Substitutions in a Minibinder for the SecDF P1 Head Subdomain

The target is the SecDF P1 head subdomain domain-containing protein from Microbacterium.

Target sequence: MSRRTLPTMFLLAAVAAGAAGCAMPWTPAGGKSGPLTADLTFAAVVEQTDQECPAGDATAFDTSWPGEDGAAQCTFVDPDEQFIVTSGEIELVVPEGEDGTAQNYVTISLDDADATVLAELTETLVDRPQPQNQLAIIIDGEVESMPAVMEPIVDSEMQISGGNDMSTVYDKLTG

Starting binder, the first template: MSFKVLKLLLDDIPVYVRIYDGDEKYDEKALKYLEEFRKNGGRQEILAQFDDGDQLHIYFDEKEKRIFADVFPKR

Predicted structure:
């Protein structure tokens, strides 16, 4: 009869494996949320070039978008000014817009330790000249975006918007 | 969530200011970095968080050929 508790233990283990963060029955229509499962890195940009990334360079990253006219491009980051996010919750938000200009966006919720690191990183970027004021947002080893930081990000939530398909960005992060 | 849209022009390029869950037609936050965006060539994304926790994202959308300036209220 002790074997009957194994199904319950599996249910608890399945919940412990992250099911608790994956489903929110009250999310807005079209929206969704789930735990971060991809590698997410924030890094200070050093340089972007119109050349292929050198092989074996751990500071060099391809971008998720093509270069102009299919040209190669490579983003170099500062190995001492970056960090890998340890955990987070990702939300795809599908807002209602006036006159059909609605844009989906992604919210990344960080734990307090990671939020502190992001704040310190973005504080160092603000007064730098372009491109060194840019924050590379790297998902599974590809740069997704590189916004110039004009004011530090000091909260535990960060919004990602842009010309990219935000449903695709969400799928990369939770995938 | 809903938002309000303010429409204006920057060098004849449509700018859509989107104030999520806000009532700020003249939101100084959205306008604060539009000139910087223009000076940087009108293509470099901008990210900022203000002292009250609101966030600003400015970018050019290649598909729509317009600038979005998104103001996200602190949640």
């Amino acid at each position: 009869m002790s074997r009957r508790t194994l199904p319950t233990m599996f249910l608890l283990a399945a919940v412990a494996a992250g099911a608790a963060g994956c489903a929110m029955p009250w999310t807005p229509a079209g929206g969704k949320s789930g735990p971060l499962t991809a590698d997410l890195t924030f890094a200070a940009v050093v340089e972007q070039t119109d050349q292929e990334c050198p092989a074996g360079d751990a500071t060099a990253f391809d971008t998720s978008w093509p270069g102009e006219d299919g040209a190669a491009q490579c983003t170099f980051v500062d190995p001492d000014e970056q960090f890998i996010v340890t955990s987070g919750e990702i939300e795809l938000v599908v807002p209602e817009g006036e006159d059909g200009t609605a844009q989906n966006y992604v919210t990344i919720s960080l734990d307090d330790a990671d939020a502190t690191v992001l704040a310190e990183l973005t504080e160092t970027l603000v007064d730098r000249p372009q491109p060194q004021n840019q924050l590379a947002i790297i998902i599974d080893g590809e740069v997704e975006s590189m916004p110039a930081v004009m004011e530090p990000i000091v909260d535990s939530e960060m919004q990602i918007s842009g010309g990219n398909d935000m449903s695709t960005v969400y799928d990369k992060l939770t995938g | 969530m809903s938002f309000k849209v303010l429409k204006l022009l920057l060098d004849d390029i449509p700018v859509y200011v989107r104030i999520y869950d806000g009532d700020e037609k003249y939101d100084e936050k959205a306008l604060k970095y539009l000139e910087e965006f223009r000076k940087n060539g009108g293509r470099q994304e901008i990210l900022a968080q203000f002292d009250d926790g609101d966030q600003l994202h400015i970018y050019f959308d290649e598909k729509e050929k317009r600038i979005f300036a998104d103001v996200f209220p602190k949640r």

The structures and the binding outcomes below are all computed predictions; none has been measured.

1. The first mutant carries Y33V in helix 1 and A48Y in strand 3. In the template, the binder's Tyr33 packs on the target's Met150 and Glu151 and hydrogen-bonds to Glu151, while Ala48 packs on Glu151. Does the Y33V, A48Y variant still hold onto the target as well as before? No, it is predicted to hold on far less well, and the template stays as it is. Val33 has no lasting contact with the target, although Tyr48 now reaches both Met150 and Glu151. A likely reason is that valine's side chain cannot hydrogen-bond to Glu151, but the share of each substitution is unknown.

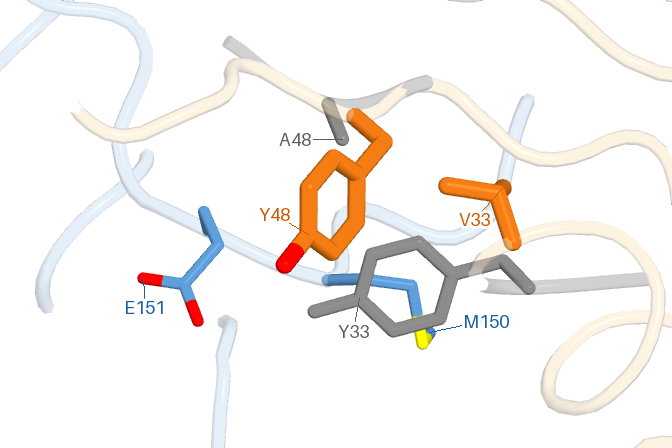
Close-up of Y33V and A48Y, with the old side chains gray, the new ones orange and the target's Met150 and Glu151 blue. These views use one predicted model apiece and draw its polar contacts as dashes; a bond that most other predictions lack is treated as absent in the text.

2. The next mutant combines A48V in strand 3 with H57N in strand 4. Ala48 packs on the target's Glu151; His57 packs on Gln159 and hydrogen-bonds to its backbone. Does the pair A48V, H57N render the binder less effective at binding the target? No, it is predicted to be more effective, and both substitutions enter the template. Val48 packs on Met150 as well as Glu151. Asn57 keeps the bond to the backbone of Gln159 and adds one to Ser161. Valine's larger greasy surface and asparagine's polar amide plausibly suit these neighbors, though the whole pose shifts and the two effects cannot be separated.

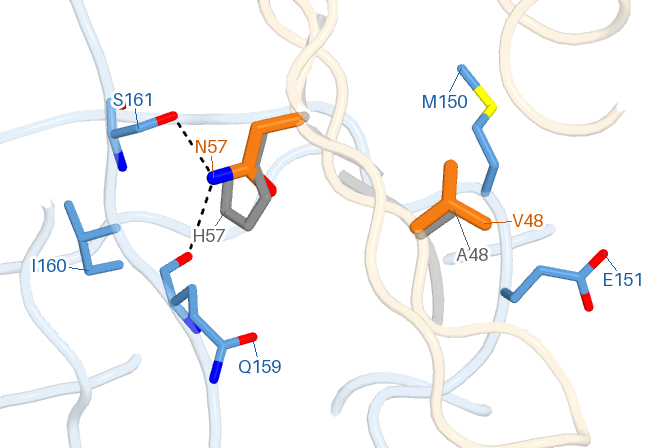
Close-up of A48V and H57N, the old binder laid onto the new pose, with the target's Met150, Glu151, Gln159, Ile160 and Ser161.

3. Three strand residues change next: Y20N, Q49L and Q55I. Tyr20 packs on the target's Pro95, Ala102 and Tyr105 and hydrogen-bonds to the backbone of Gln103. Gln49 packs on Ile153 and Asp155 and bonds to the backbones of Val154, Asp155 and Glu157. Gln55 packs on Gln159 and bonds to its backbone. Tell me whether the Y20N, Q49L, Q55I variant gains or loses affinity for the target. It loses affinity, heavily by prediction, and the template is kept. The modelled complex is too uncertain for any new contact to be trusted. Leucine and isoleucine side chains cannot hydrogen-bond, which may contribute.

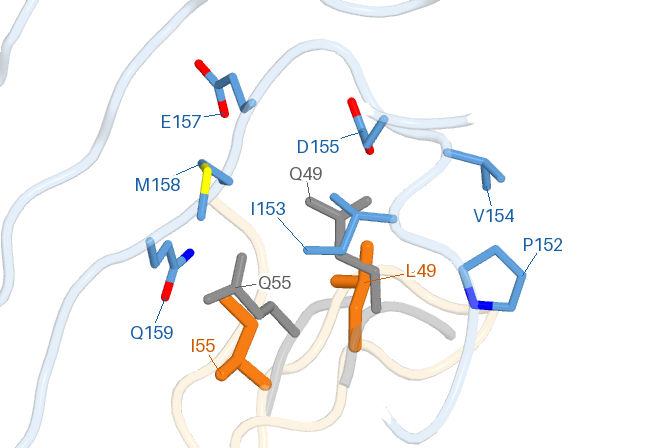
Close-up of Q49L and Q55I, with the target's Pro152 to Asp155 and Glu157 to Gln159.

4. Now V5I in strand 1 joins Y20Q in strand 2. Val5 only grazes the target's Asp99 and Thr101, while Tyr20 has the contacts just described. Does the V5I, Y20Q variant still hold onto the target as well as before? No, the prediction is a much weaker hold, so the template stands. Ile5 does pack on Thr101, but Gln20 makes no lasting contact, and Phe3 stops packing on Thr101. Glutamine has no aromatic ring to offer Pro95 and Tyr105, which probably matters here.

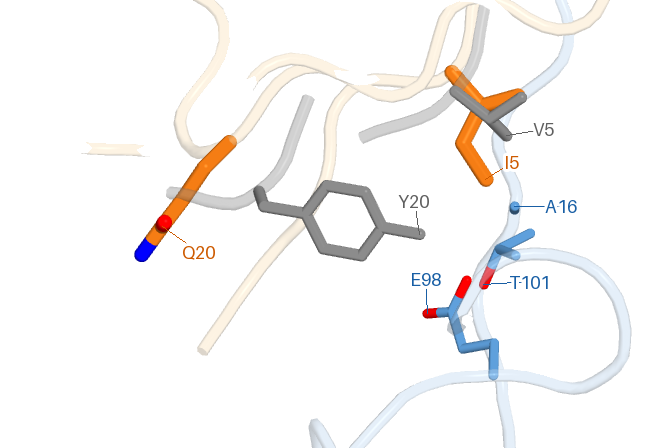
Close-up of V5I and Y20Q, the old binder laid onto the new pose, with the target's Ala16, Glu98 and Thr101.

5. The next two substitutions, L6K in strand 1 and R38F in helix 1, fall on residues with no steady contact with the target. Does the pair L6K, R38F render the binder less effective at binding the target? Yes, far less effective by prediction, and the template is unchanged. Lys6 and Phe38 do not touch the target either. Gln49 loses its bond to the backbone of Glu157, but other contacts appear, so the contacts do not explain so large a drop. Charge in place of a greasy leucine may disturb the binder's own fold.

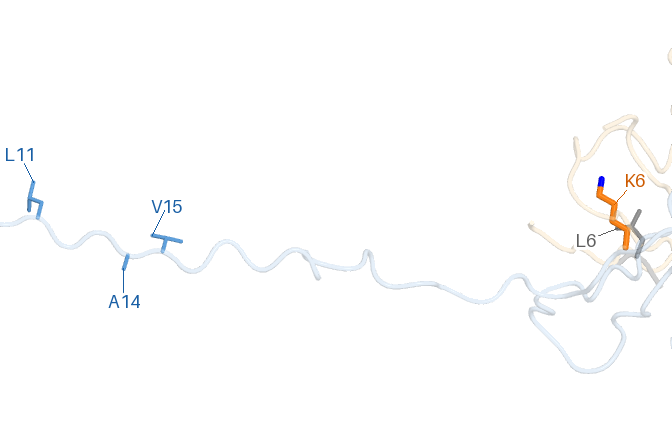
Close-up of L6K, with the target's Leu11, Ala14 and Val15.

6. This mutant pairs K4E in strand 1 with F72G in strand 5. Lys4 has no steady contact, whereas Phe72 packs on the target's Tyr105, Gln159 and Ser161. Tell me whether the K4E, F72G variant gains or loses affinity for the target. It loses affinity, with a large predicted drop, and the template remains. Gly72 scarcely meets Gln159, and nearby Asp70 loses its hydrogen bond to Ser161. Glycine has no side chain to fill the place of the ring, a likely part of the loss; Glu4 touches nothing, and its share is unknown.

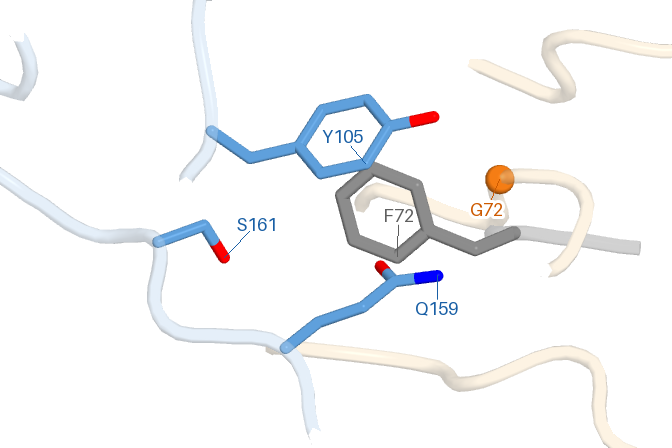
Close-up of F72G, with the target's Tyr105, Gln159 and Ser161.

7. Two tyrosines are replaced, by Y16L in strand 2 and Y59S in strand 4. Tyr16 packs on the target's Thr101. Tyr59 packs on Gly162 and hydrogen-bonds to Gln103 and to the backbone of Gly162. Does the Y16L, Y59S variant still hold onto the target as well as before? No, it is predicted to hold on less well, and the template is retained. Leu16 and Ser59 now only skim Thr101 and Gly162, and in the shifted pose Asn57 loses both its hydrogen bonds. Serine is probably too small to replace what Tyr59 provides.

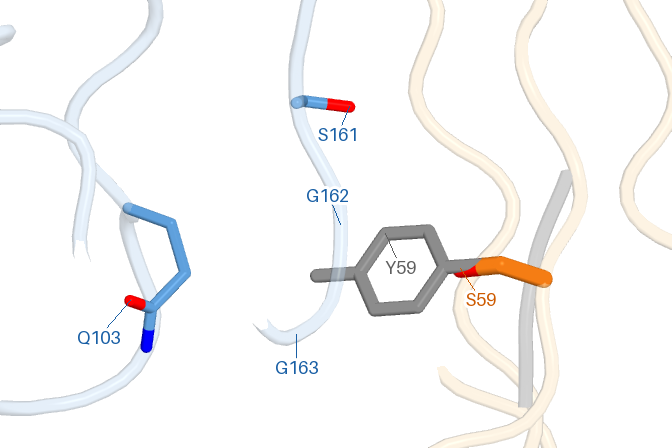
Close-up of Y59S, with the target's Gln103, Ser161, Gly162 and Gly163.

8. Position 59 changes again, by Y59A, along with E45N in the loop before strand 3. Glu45 packs on the target's Pro147 and shares a backbone-to-backbone hydrogen bond with Ala148. Does the pair E45N, Y59A render the binder less effective at binding the target? Yes, far less effective by prediction, and the template does not change. Asn45 keeps both contacts and adds a hydrogen bond to Ser145. Ala59 still packs on Gly162 but loses both of tyrosine's hydrogen bonds, which an alanine side chain cannot form; that is the likelier weak point.

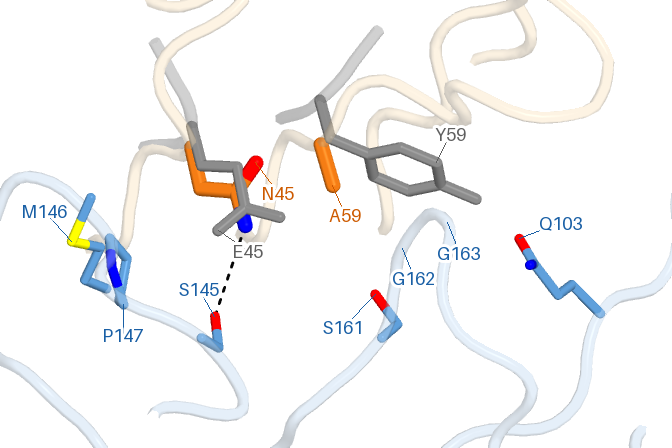
Close-up of E45N and Y59A, with the target's Gln103, Ser145 to Pro147 and Ser161 to Gly163.

9. K7P and L9F both sit in strand 1, where neither Lys7 nor Leu9 has a steady contact in the template. Tell me whether the K7P, L9F variant gains or loses affinity for the target. Neither; predicted affinity is about the same, and the template is kept. Pro7 and Phe9 do not touch the target either. The one contact lost is the salt bridge between the binder's Arg75 and the target's Glu157, which suggests that this pairing counts for little here.

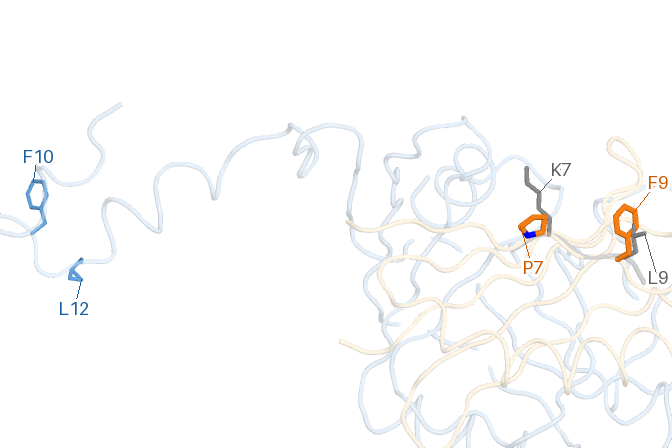
Close-up of K7P and L9F, with the target's Phe10 and Leu12.

10. Helix 1 changes again with Y33L, alongside D61Y in strand 4. Tyr33 packs on the target's Met150 and hydrogen-bonds to Glu151; Asp61 merely grazes Gly163. Does the Y33L, D61Y variant still hold onto the target as well as before? No, the predicted hold is far weaker, and the template stays. Tyr61 packs on Gly163, but Leu33 has no lasting contact. Leucine is greasy, yet it has neither the ring nor the hydroxyl of tyrosine, which may be why it fails to replace it.

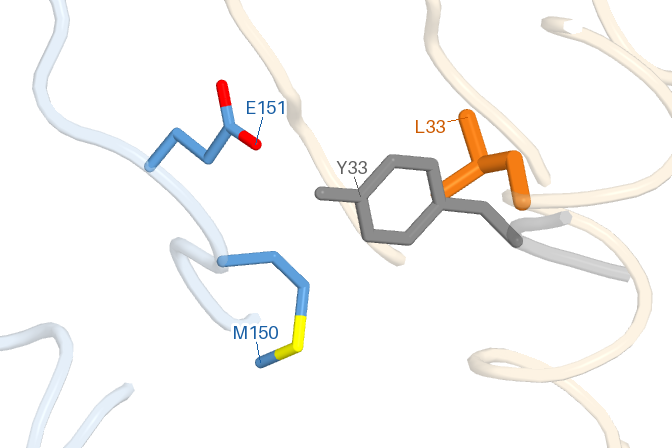
Close-up of Y33L, with the target's Met150 and Glu151.

11. Three substitutions come together: F3Y in strand 1, D27L in helix 1 and I46Y in strand 3. Phe3 packs on the target's Thr101 and Ala102, Asp27 touches nothing on the target, and Ile46 packs on Met150. Does the trio F3Y, D27L, I46Y render the binder less effective at binding the target? No, it is predicted to be more effective, and all three join the template. Tyr3 hydrogen-bonds to Thr101 and to the backbone of Ala102 while still packing on Ala102. Tyr46 packs on Ala148 as well as Met150. Leu27 remains out of contact. Tyrosine's added hydroxyl plausibly helps at position 3, but the gain cannot be divided among the three.

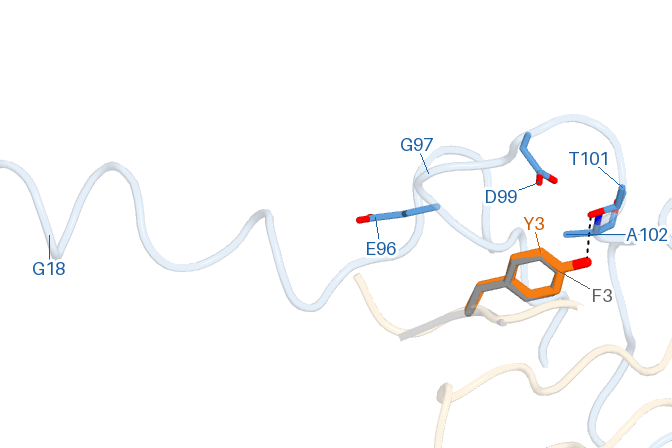
Close-up of F3Y, with the target's Gly18, Glu96, Gly97, Asp99, Thr101 and Ala102.

12. Two tyrosines become tryptophan, by Y20W and Y46W, and G53R is added in strand 4. Tyr20 and Tyr46 have the contacts already described; Gly53 just meets the target's Asp155. Tell me whether the Y20W, Y46W, G53R variant gains or loses affinity for the target. It loses affinity, by a large predicted margin, and the template holds. Arg53 forms a salt bridge with Asp155, yet this does not rescue the mutant. Trp20 keeps its packing but drops the bond to the backbone of Gln103, and Trp46 no longer packs on Ala148. Tryptophan is bulkier and lacks the hydroxyl, which may explain part of the loss.

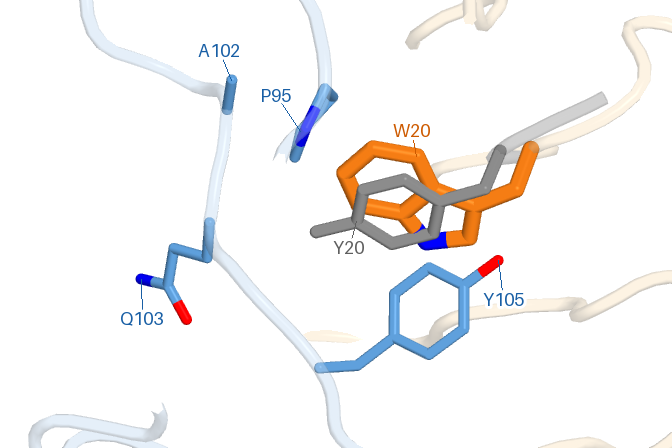
Close-up of Y20W, with the target's Pro95, Ala102, Gln103 and Tyr105.

13. Y33K in helix 1 now accompanies Q49S in strand 3. Tyr33 again packs on the target's Met150 and Glu151 and bonds to Glu151; Gln49 bonds to the backbones of Val154, Asp155 and Glu157. Does the Y33K, Q49S variant still hold onto the target as well as before? No, it is predicted to hold on less well, and the template is unchanged. Lys33 hardly meets Glu151 despite its opposite charge, and Ser49 only brushes the stretch from Glu151 to Asp155. Serine's shorter side chain probably cannot keep glutamine's hydrogen bonds.

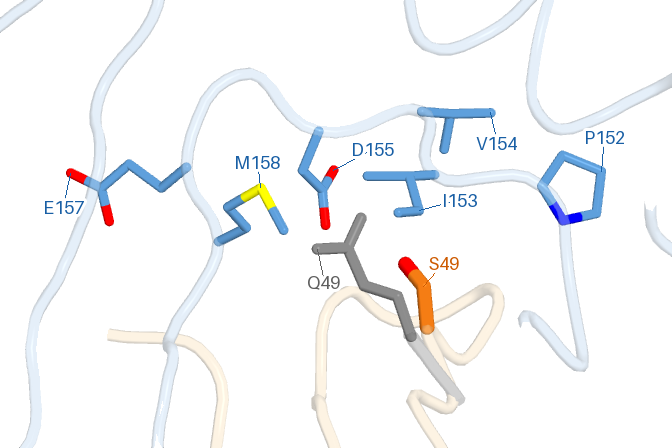
Close-up of Q49S, with the target's Pro152 to Asp155, Glu157 and Met158.

14. This mutant has L47F in strand 3, F72R in strand 5 and K74A in the final loop. Leu47 packs on the target's Pro147 and Ile153, and its backbone bonds with those of Ala148 and Met150. Phe72 packs on Tyr105, Gln159 and Ser161, and Lys74 forms a salt bridge with Asp155. Does the trio L47F, F72R, K74A render the binder less effective at binding the target? Yes, far less effective by prediction, and the template stays. Phe47 keeps its contacts and adds Met158. Arg72 no longer packs on Ser161, and Ala74 loses the salt bridge, as an uncharged residue must. The three shares remain unresolved.

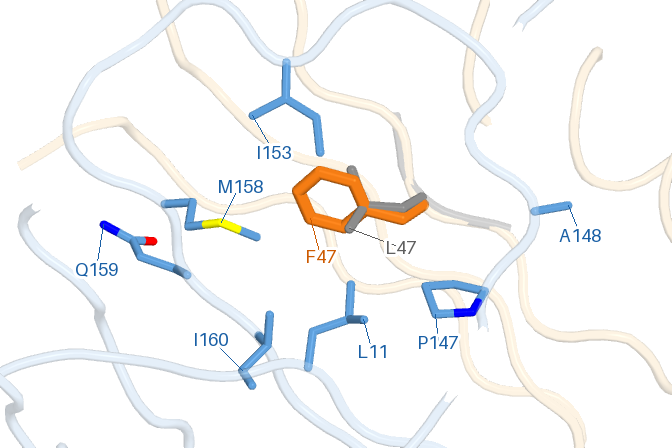
Close-up of L47F, with the target's Leu11, Pro147, Ala148, Ile153 and Met158 to Ile160.

15. V48A returns strand 3 to its original alanine, and K74R changes the final loop. Val48 packs on the target's Met150 and Glu151; Lys74 packs on Asp155 and forms a salt bridge with it. Tell me whether the V48A, K74R variant gains or loses affinity for the target. It gains affinity by prediction, and both substitutions enter the template. Ala48 and Arg74 keep the contacts of the residues they replace. The pose shifts, however: Met1 gains a backbone-to-backbone hydrogen bond with Glu96, and Tyr3 adds packing on Pro95 and a bond to the backbone of Thr101. The improvement may therefore come from this resettling rather than from new contacts at the changed sites.

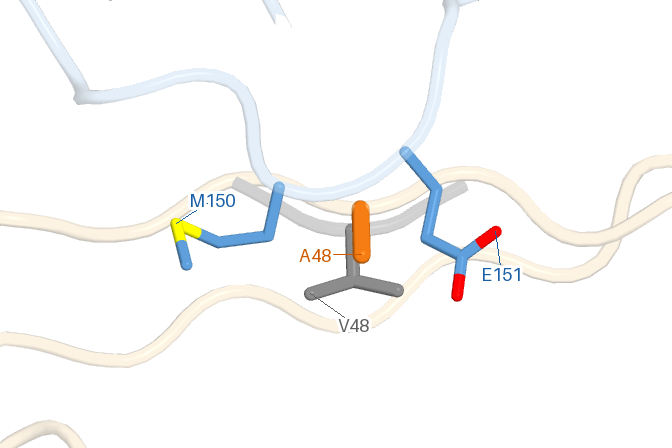
Close-up of V48A, with the target's Met150 and Glu151.

This last mutant is the best design overall, and it is predicted to bind far better than the starting binder.

Final sequence: MSYKVLKLLLDDIPVYVRIYDGDEKYLEKALKYLEEFRKNGGRQEYLAQFDDGDQLNIYFDEKEKRIFADVFPRR

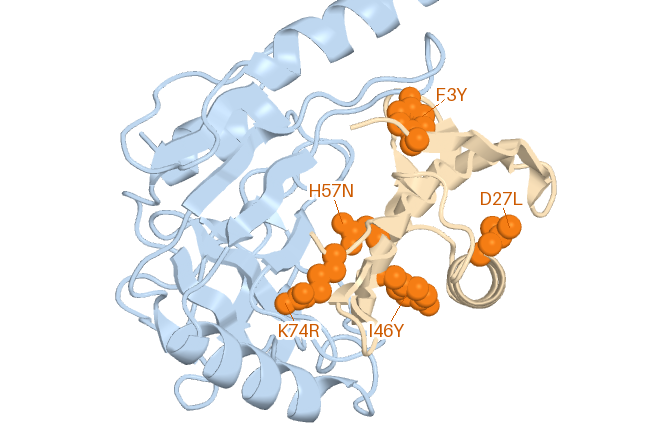
The whole final complex, with the target pale blue, the binder pale orange and the side chains that differ from the start shown as orange spheres.

What does this target want from a binder? The predictions favor tyrosine at several binder positions. Tyr3 meets the target's Thr101 and Ala102, Tyr20 packs on Pro95 and Tyr105, Tyr33 pairs with Met150 and Glu151, and Tyr59 lies by Gln103 and Gly162. Every replacement tried at 20, 33 or 59 belongs to a weaker mutant, always with another change beside it. Tyrosine at 46 also appears in the better designs, and tryptophan there does not. Position 49 favors a long polar amide that can bond to the target's backbone from Val154 to Glu157; leucine and serine both accompany losses. Gln55 and Asn57 play similar polar roles near Gln159, on thinner evidence. Position 72 favors a phenylalanine against Tyr105 and Gln159, since glycine and arginine both come with large losses. Position 74 favors a positive charge facing Asp155. Position 48 accepts alanine or valine, while tyrosine there appears only in a losing pair. The predictions advise against trimming the tyrosines, against swapping Gln49 for a greasy or short residue, and against counting on one new salt bridge to repay lost contacts. They also advise care away from the interface: positions 7 and 9 tolerate change, but L6K with R38F is costly without touching the target.